Editing a nanobody against an Elusimicrobium putative redox protein

The nanobody covers a helical stretch and the neighbouring final strand of its target, a putative redox protein from Elusimicrobium.

Target sequence: MSKIVTTYLGDGEAESFYPEVGEKIFTDLPLDNGGKGRKFSATDIFTASLAACIVTIMGKMAESRGDSLKGAKIEIEKIMESNPRRIGKFIIDIIFPEGISKEKMEMYSKVIHTCPVHNSIHPDIKVEVNIK

Starting nanobody: QVQLVESGGGLVQAGGSLRLSCAASGSIFNILSMGWYRQAPGKQRELVAAILPGYIHLYADSVKGRFTISRDNAKNTVYLQMNSLKPGDTAVYYCNLEILRDDEEYDYWGQGTQVTVSS

Predicted starting complex, target first:
């Protein structure tokens, strides 16, 4: 059983602990929502989880085909909306390492629809992906 | 069988706009990608934009911010709105549909529509 334990630390900060692996993530309320913005916000972690899922899925596909995407980067931006406060859109730039052909960049980018994080987000959130 | 019919190409001055459409007909299931590629003389065919499952909108760097892909599911039609056109956008634009059938991927291509951007 893989329960994550999140503890409110006060002053807008929280700690999320994953006992099975022994790892911790710390968050803070962002400046634009009444916080001090000292760490990732909850929506920043949500944003980062999508980027991590995408780059990992592409990386594993490439490895299975004898390629390496080591050094690939995902630059991801969340676009906030209101009423209610929510993420309305992700803008994602995929930056491949040197030595990946344009045809392979296209192929690897298409695998991102299999990402479990993407398949779990609210369907009204728009996702734009740009191959750099 | 699947057929793809493109329309909307033509001649336009730099800075102008065009809207391409591609209607798909036939037995269409399990769409993996539907979108647009282009090929200029002497160059390899390249991705322009595609819609993946979950309505992920995928774009090539060269068209970011200028082109918008959209889809009408009821008509199995994909559109490419092309704004701020440049002479370098001159190419034949091909509609592409990828489907998954019996765990195999199949590609279908339209005949292409010419887009010419004059300076």
């Amino acid at each position: 059983m893989s329960k994550i334990v999140t503890t409110y630390l006060g002053d807008g900060e929280a700690e999320s602990f994953y006992p099975e692996v022994g790892e911790k993530i710390f968050t803070d309320l962002p400046l634009d929502n009444g916080g001090k913005g000292r760490k990732f916000s909850a929506t920043d972690i949500f944003t980062a989880s999508l980027a991590a899922c995408i780059v990992t899925i592409m990386g594993k596909m490439a490895e299975s085909r004898g390629d390496s995407l080591k050094g690939a980067k995902i630059e991801i931006e969340k676009i906030m909306e209101s009423n209610p406060r929510r993420i309305g859109k992700f803008i994602i730039d995929i930056i491949f390492p040197e030595g990946i052909s344009k045809e392979k960049m296209e192929m690897y980018s298409k695998v991102i629809h299999t990402c479990p994080v993407h398949n779990s987000i609210h369907p009204d959130i728009k996702v734009e992906v740009n191959i750099k | 069988q699947v057929q793809l019919v493109e329309s909307g190409g033509g001649l336009v001055q730099a800075g102008g706009s065009l809207r391409l459409s591609c209607a798909a007909s036939g037995s269409i299931f399990n769409i993996l990608s539907m979108g647009w590629y282009r090929q200029a003389p002497g160059k390899q065919r390249e991705l322009v934009a595609a819609i993946l499952p979950g309505y992920i909108h995928l774009y090539a760097d060269s068209v970011k911010g200028r082109f918008t892909i959209s889809r009408d599911n009821a008509k199995n039609t994909v559109y490419l709105q092309m704004n701020s056109l440049k002479p370098g956008d001159t190419a034949v634009y091909y509609c592409n549909l990828e489907i998954l059938r019996d765990d195999e991927e199949y590609d279908y291509w339209g005949q292409g529509t010419q887009v010419t951007v004059s300076s």

All structures and binding outcomes here are computed predictions, not laboratory measurements. Numbering runs sequentially along each chain rather than by an antibody scheme. Each variant is made from, and compared with, the template, meaning the best nanobody so far.

1. Q: Binder Pro53, in CDR2, rests against target His113. What does Pro53Tyr do? A: It ranks far worse, so the starting nanobody remains the template. The variant cannot be placed reliably on the target. The large ring may fit poorly where compact proline sits.

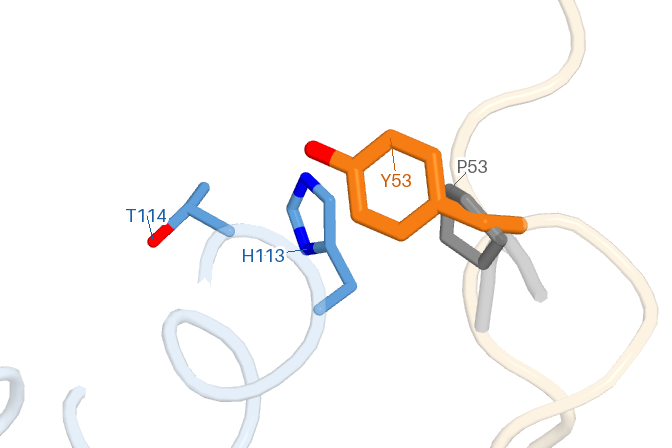
Pro53Tyr, overlaid on the template's pose near target His113 and Thr114, with the old side chain gray, the new one orange and target residues blue. These views use one predicted model apiece and draw its polar contacts as dashes; the text goes by what most predictions agree on, which may be fewer bonds.

2. Q: Binder Asn96, in CDR3, has no consistent target contact. What comes of Asn96Trp? A: The edit is predicted to be neutral and is not kept. Tryptophan lies against target Lys110, but that lysine loses its salt bridge to binder Glu98, so gain and loss may cancel.

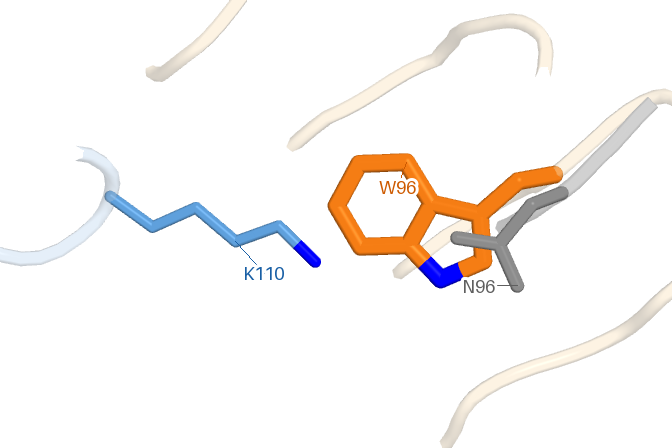
Asn96Trp beside target Lys110.

3. Q: Binder Ser33, in CDR1, only grazes target Lys110. How does Ser33Arg fare? A: It is predicted to weaken binding greatly and is dropped. No dependable binding position emerges. A long, positive side chain may crowd and repel the lysine.

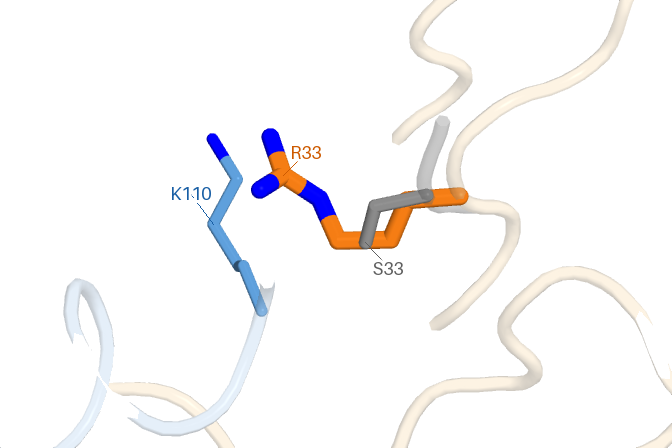
Ser33Arg with target Lys110.

4. Q: Binder Tyr59, in CDR2, leans on target Glu128 and forms backbone hydrogen bonds with target Val129 and Ile131. What follows from Tyr59Thr? A: Predicted affinity is lower, and the template stands. Threonine keeps the backbone bonds and loses the Glu128 contact, though the contacts alone do not establish the cause of the decline.

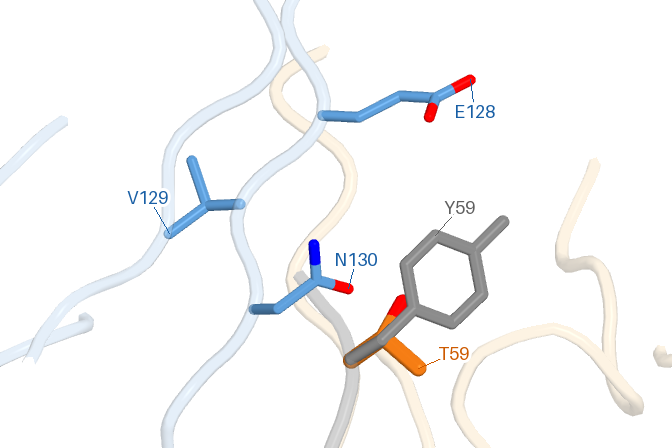
Tyr59Thr alongside target Glu128, Val129 and Asn130.

5. Q: The backbone of binder His57, in CDR2, pairs with target Val127 and Val129. What is the effect of His57Leu? A: The variant ranks better and becomes the template. The pairing persists, while binder Ile56 loses contact with target Val129. These contacts do not explain the gain.

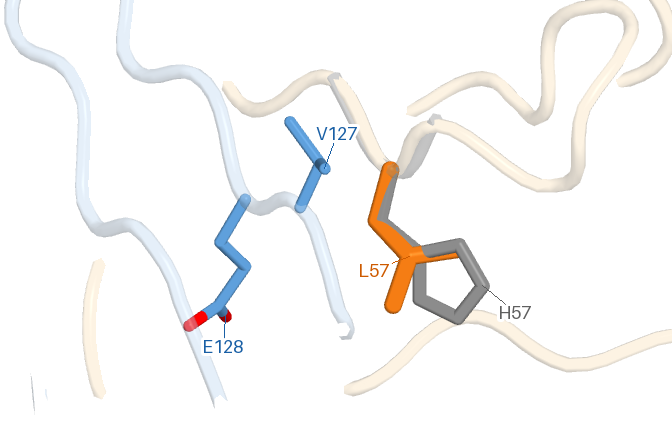
His57Leu near target Val127 and Glu128.

6. Q: Binder Leu57 now makes those backbone bonds. What does Leu57Glu do? A: Predicted affinity is about the same, so leucine stays. Glutamate preserves the pairing, and binder Ile56 regains its contact with target Val129. Because the bonds use main-chain atoms, they can probably survive quite different side chains.

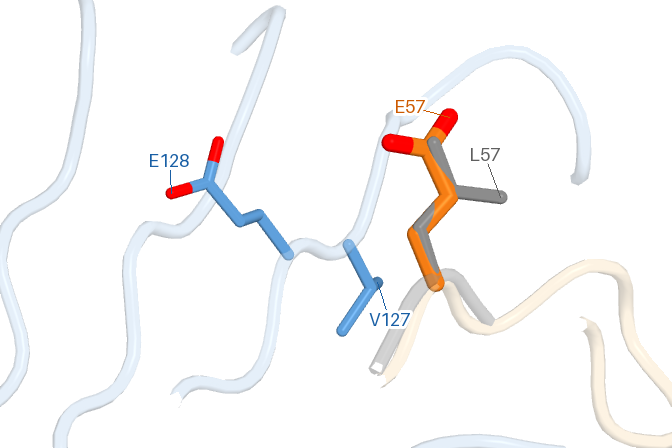
Leu57Glu near target Val127 and Glu128.

7. Q: Binder Pro53 still lies against target His113. How does Pro53Lys compare? A: It ranks about level with the template and is not adopted. Lysine also contacts His113, and its flexible hydrocarbon stem may stand in for the proline ring.

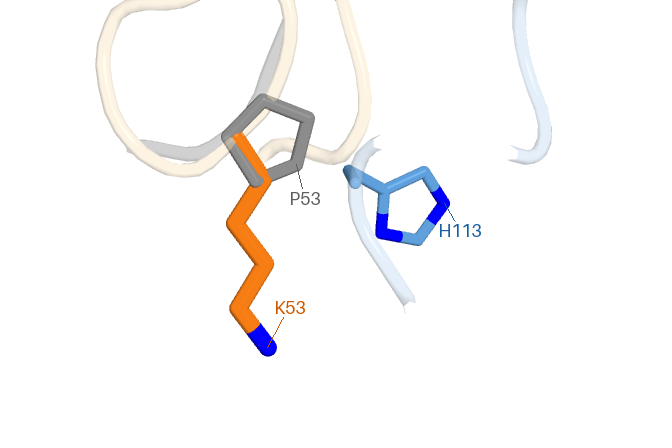
Pro53Lys beside target His113.

8. Q: What happens with Pro53His, at that same contact with target His113? A: The edit is predicted to be strongly deleterious, and proline stays. The new histidine still touches His113, so lost contact is not the explanation. As with tyrosine, a rigid aromatic ring may suit this spot poorly.

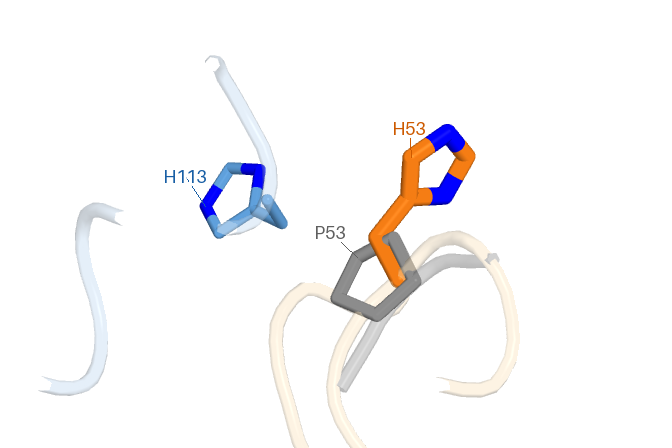
Pro53His beside target His113.

9. Q: Binder Tyr59 contacts target Glu128 and pairs with the backbone of target Val129 and Ile131. What comes of Tyr59Ser? A: It is predicted to strengthen binding and joins the template. Serine merely brushes Ile131, but the rest of CDR2 rearranges. The backbone of binder Gly54 hydrogen-bonds to target His118, and binder Tyr55 bonds to the backbone of target Ser109 and Lys110. Binder Ile56 leaves target Ile112, His113 and His118. The gain probably reflects this new seating of the loop, which is not seen with threonine.

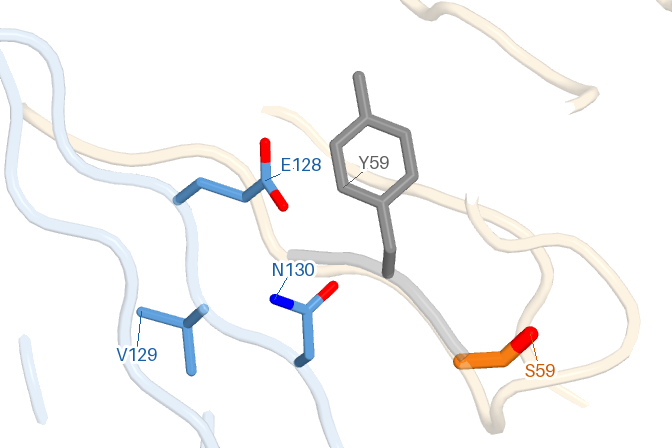
Tyr59Ser alongside target Glu128, Val129 and Asn130.

10. Q: In the rearranged loop, binder Pro53 still meets target His113. How does Pro53Glu fare? A: It ranks worse and is set aside. Glutamate gives up the His113 contact and only skims target His118, perhaps leaving its charge without a good partner.

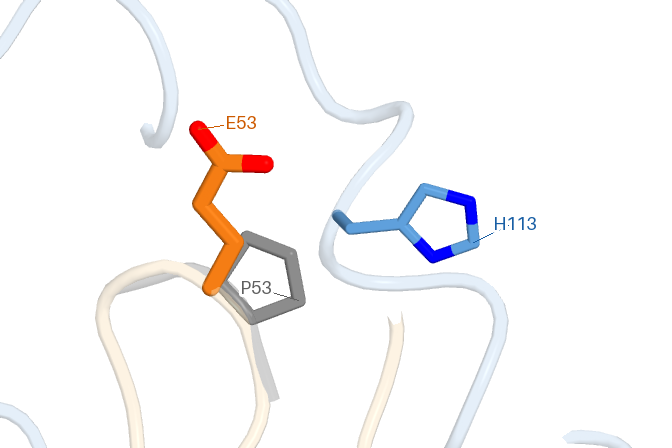
Pro53Glu with target His113.

11. Q: Binder Ser59 lightly touches target Ile131, while binder Met34 in CDR1 and Asp103 and Asp107 in CDR3 have no lasting target contacts. What does Met34Phe/Ser59Gly/Asp103Gly/Asp107Glu do? A: The combination is predicted to be beneficial, and all four edits enter the template. Glycine at 59 still just grazes Ile131, and the other three gain no steady contact. Internal packing or loop flexibility may be responsible, but the contacts offer no explanation and no single edit can be credited.

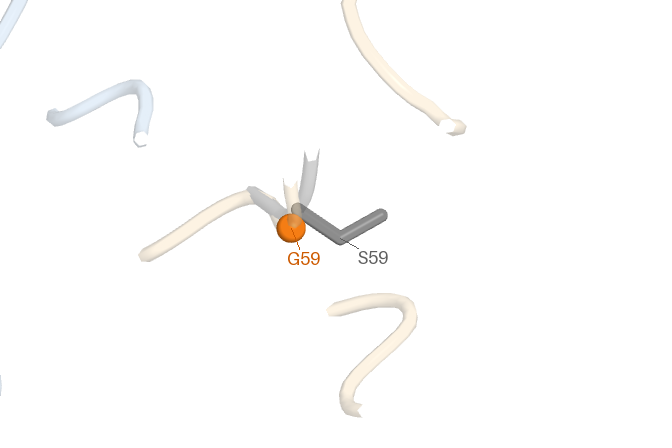
Ser59Gly, with no target residue near enough to draw.

12. Q: Binder Leu52 rests on target Lys110, and binder Tyr55 lies between the target's helix and strand. Binder Ile56 now pairs with the backbone of target Val127 and Val129, and binder Leu58 with that of Val129 and Ile131. What follows from Leu52Glu/Tyr55Phe/Ile56Leu/Leu58Asp, all in CDR2? A: Predicted affinity is far lower, and none of the edits is kept. The modelled complex is too uncertain to read contacts from. Removing tyrosine's hydroxyl and replacing two nonpolar side chains with acids could each hurt, but their effects cannot be separated.

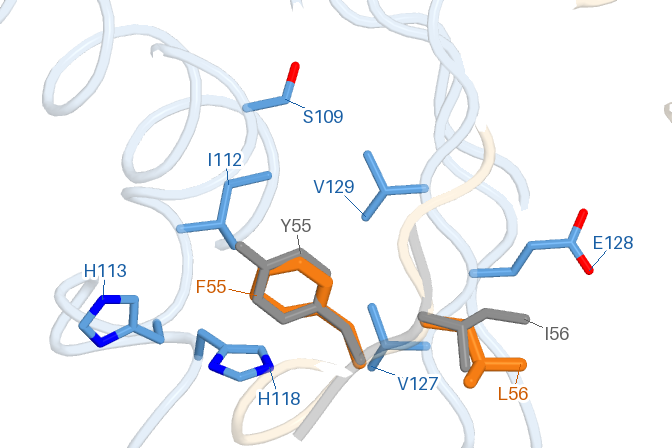
Tyr55Phe and Ile56Leu, overlaid on the template's pose among target Ser109, Ile112, His113, His118 and Val127 to Val129.

13. Q: Binder Pro53 continues to sit on target His113. What is the effect of Pro53Ile? A: The variant ranks far worse and is discarded. Isoleucine keeps the His113 contact, and binder Lys64 even gains a salt bridge to target Asp93 and contact with target Asn130. The contacts do not account for the loss, though a branched side chain might strain the turn.

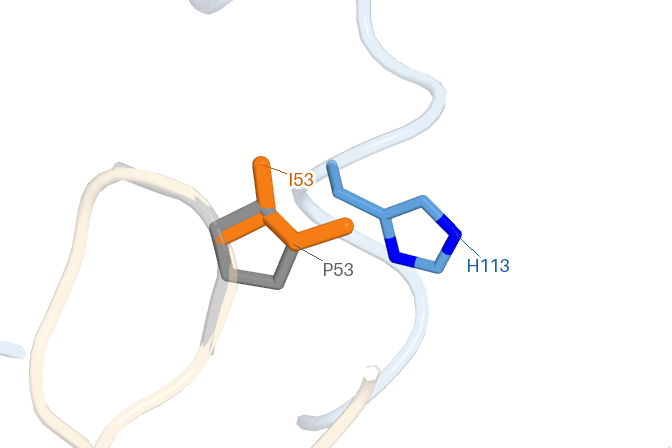
Pro53Ile beside target His113.

14. Q: Binder Tyr55 hydrogen-bonds to the backbone of target Ser109, Lys110 and Ile112, and nestles against target Ile112, His113, Val127 and Val129. What does Tyr55Gly do? A: It is predicted to weaken binding sharply, so tyrosine stays. Glycine scarcely reaches Val127, and the nanobody shifts. Binder Gly54 loses its bond to target His118, and binder Ile56 loses its strand pairing. Tyrosine therefore seems to anchor the surrounding loop.

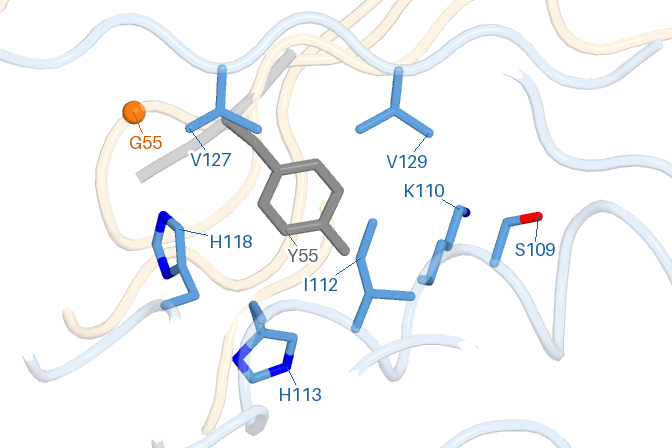
Tyr55Gly among target Ser109, Lys110, Ile112, His113, His118, Val127 and Val129.

15. Q: Binder Glu98, in CDR3, forms a salt bridge with target Lys110. How does Glu98Tyr compare? A: The edit is predicted to be deleterious and is not retained. Tyrosine makes only marginal contact with the lysine, and a neutral ring probably cannot replace the charge pair.

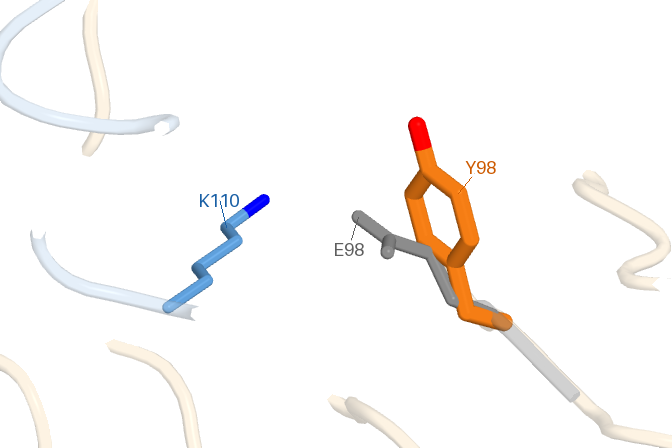
Glu98Tyr with target Lys110.

The best design overall carries Met34Phe/His57Leu/Tyr59Gly/Asp103Gly/Asp107Glu. It ranks far better than the start, and its interface is predicted with confidence.

Final nanobody: QVQLVESGGGLVQAGGSLRLSCAASGSIFNILSFGWYRQAPGKQRELVAAILPGYILLGADSVKGRFTISRDNAKNTVYLQMNSLKPGDTAVYYCNLEILRDGEEYEYWGQGTQVTVSS

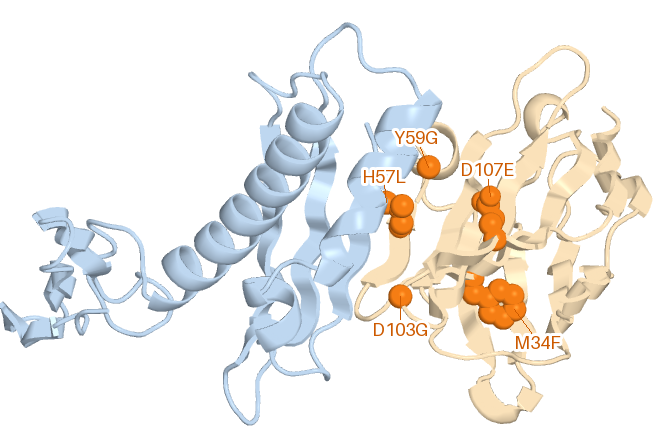
The final complex, with the target pale blue, the binder pale orange and side chains that differ from the start as orange spheres.

The predictions favor a binder whose CDR2 grips both the target's helix and its strand. Binder Tyr55 is central, offering a ring for nonpolar packing and a hydroxyl for the helix backbone. Binder Ile56 and Leu58 pair with the target strand from Val127 to Ile131, while binder Leu57 lies against target Ser109, Lys110, Val129 and Ile131. This seating goes with a very small residue, serine or glycine, at binder position 59.

Around target Lys110, the predictions favor an acid at binder position 98, accompanied by nonpolar Leu52 and hydrogen-bonding Tyr37. In the binder's framework, Glu46 meets target Lys102 and Leu47 meets target Glu106, though neither is tested. At binder position 53, proline is matched only by lysine among the residues tried. The changes to avoid are tyrosine, histidine, isoleucine or glutamate at 53, arginine at 33, threonine at 59, and removal of the Tyr55 side chain.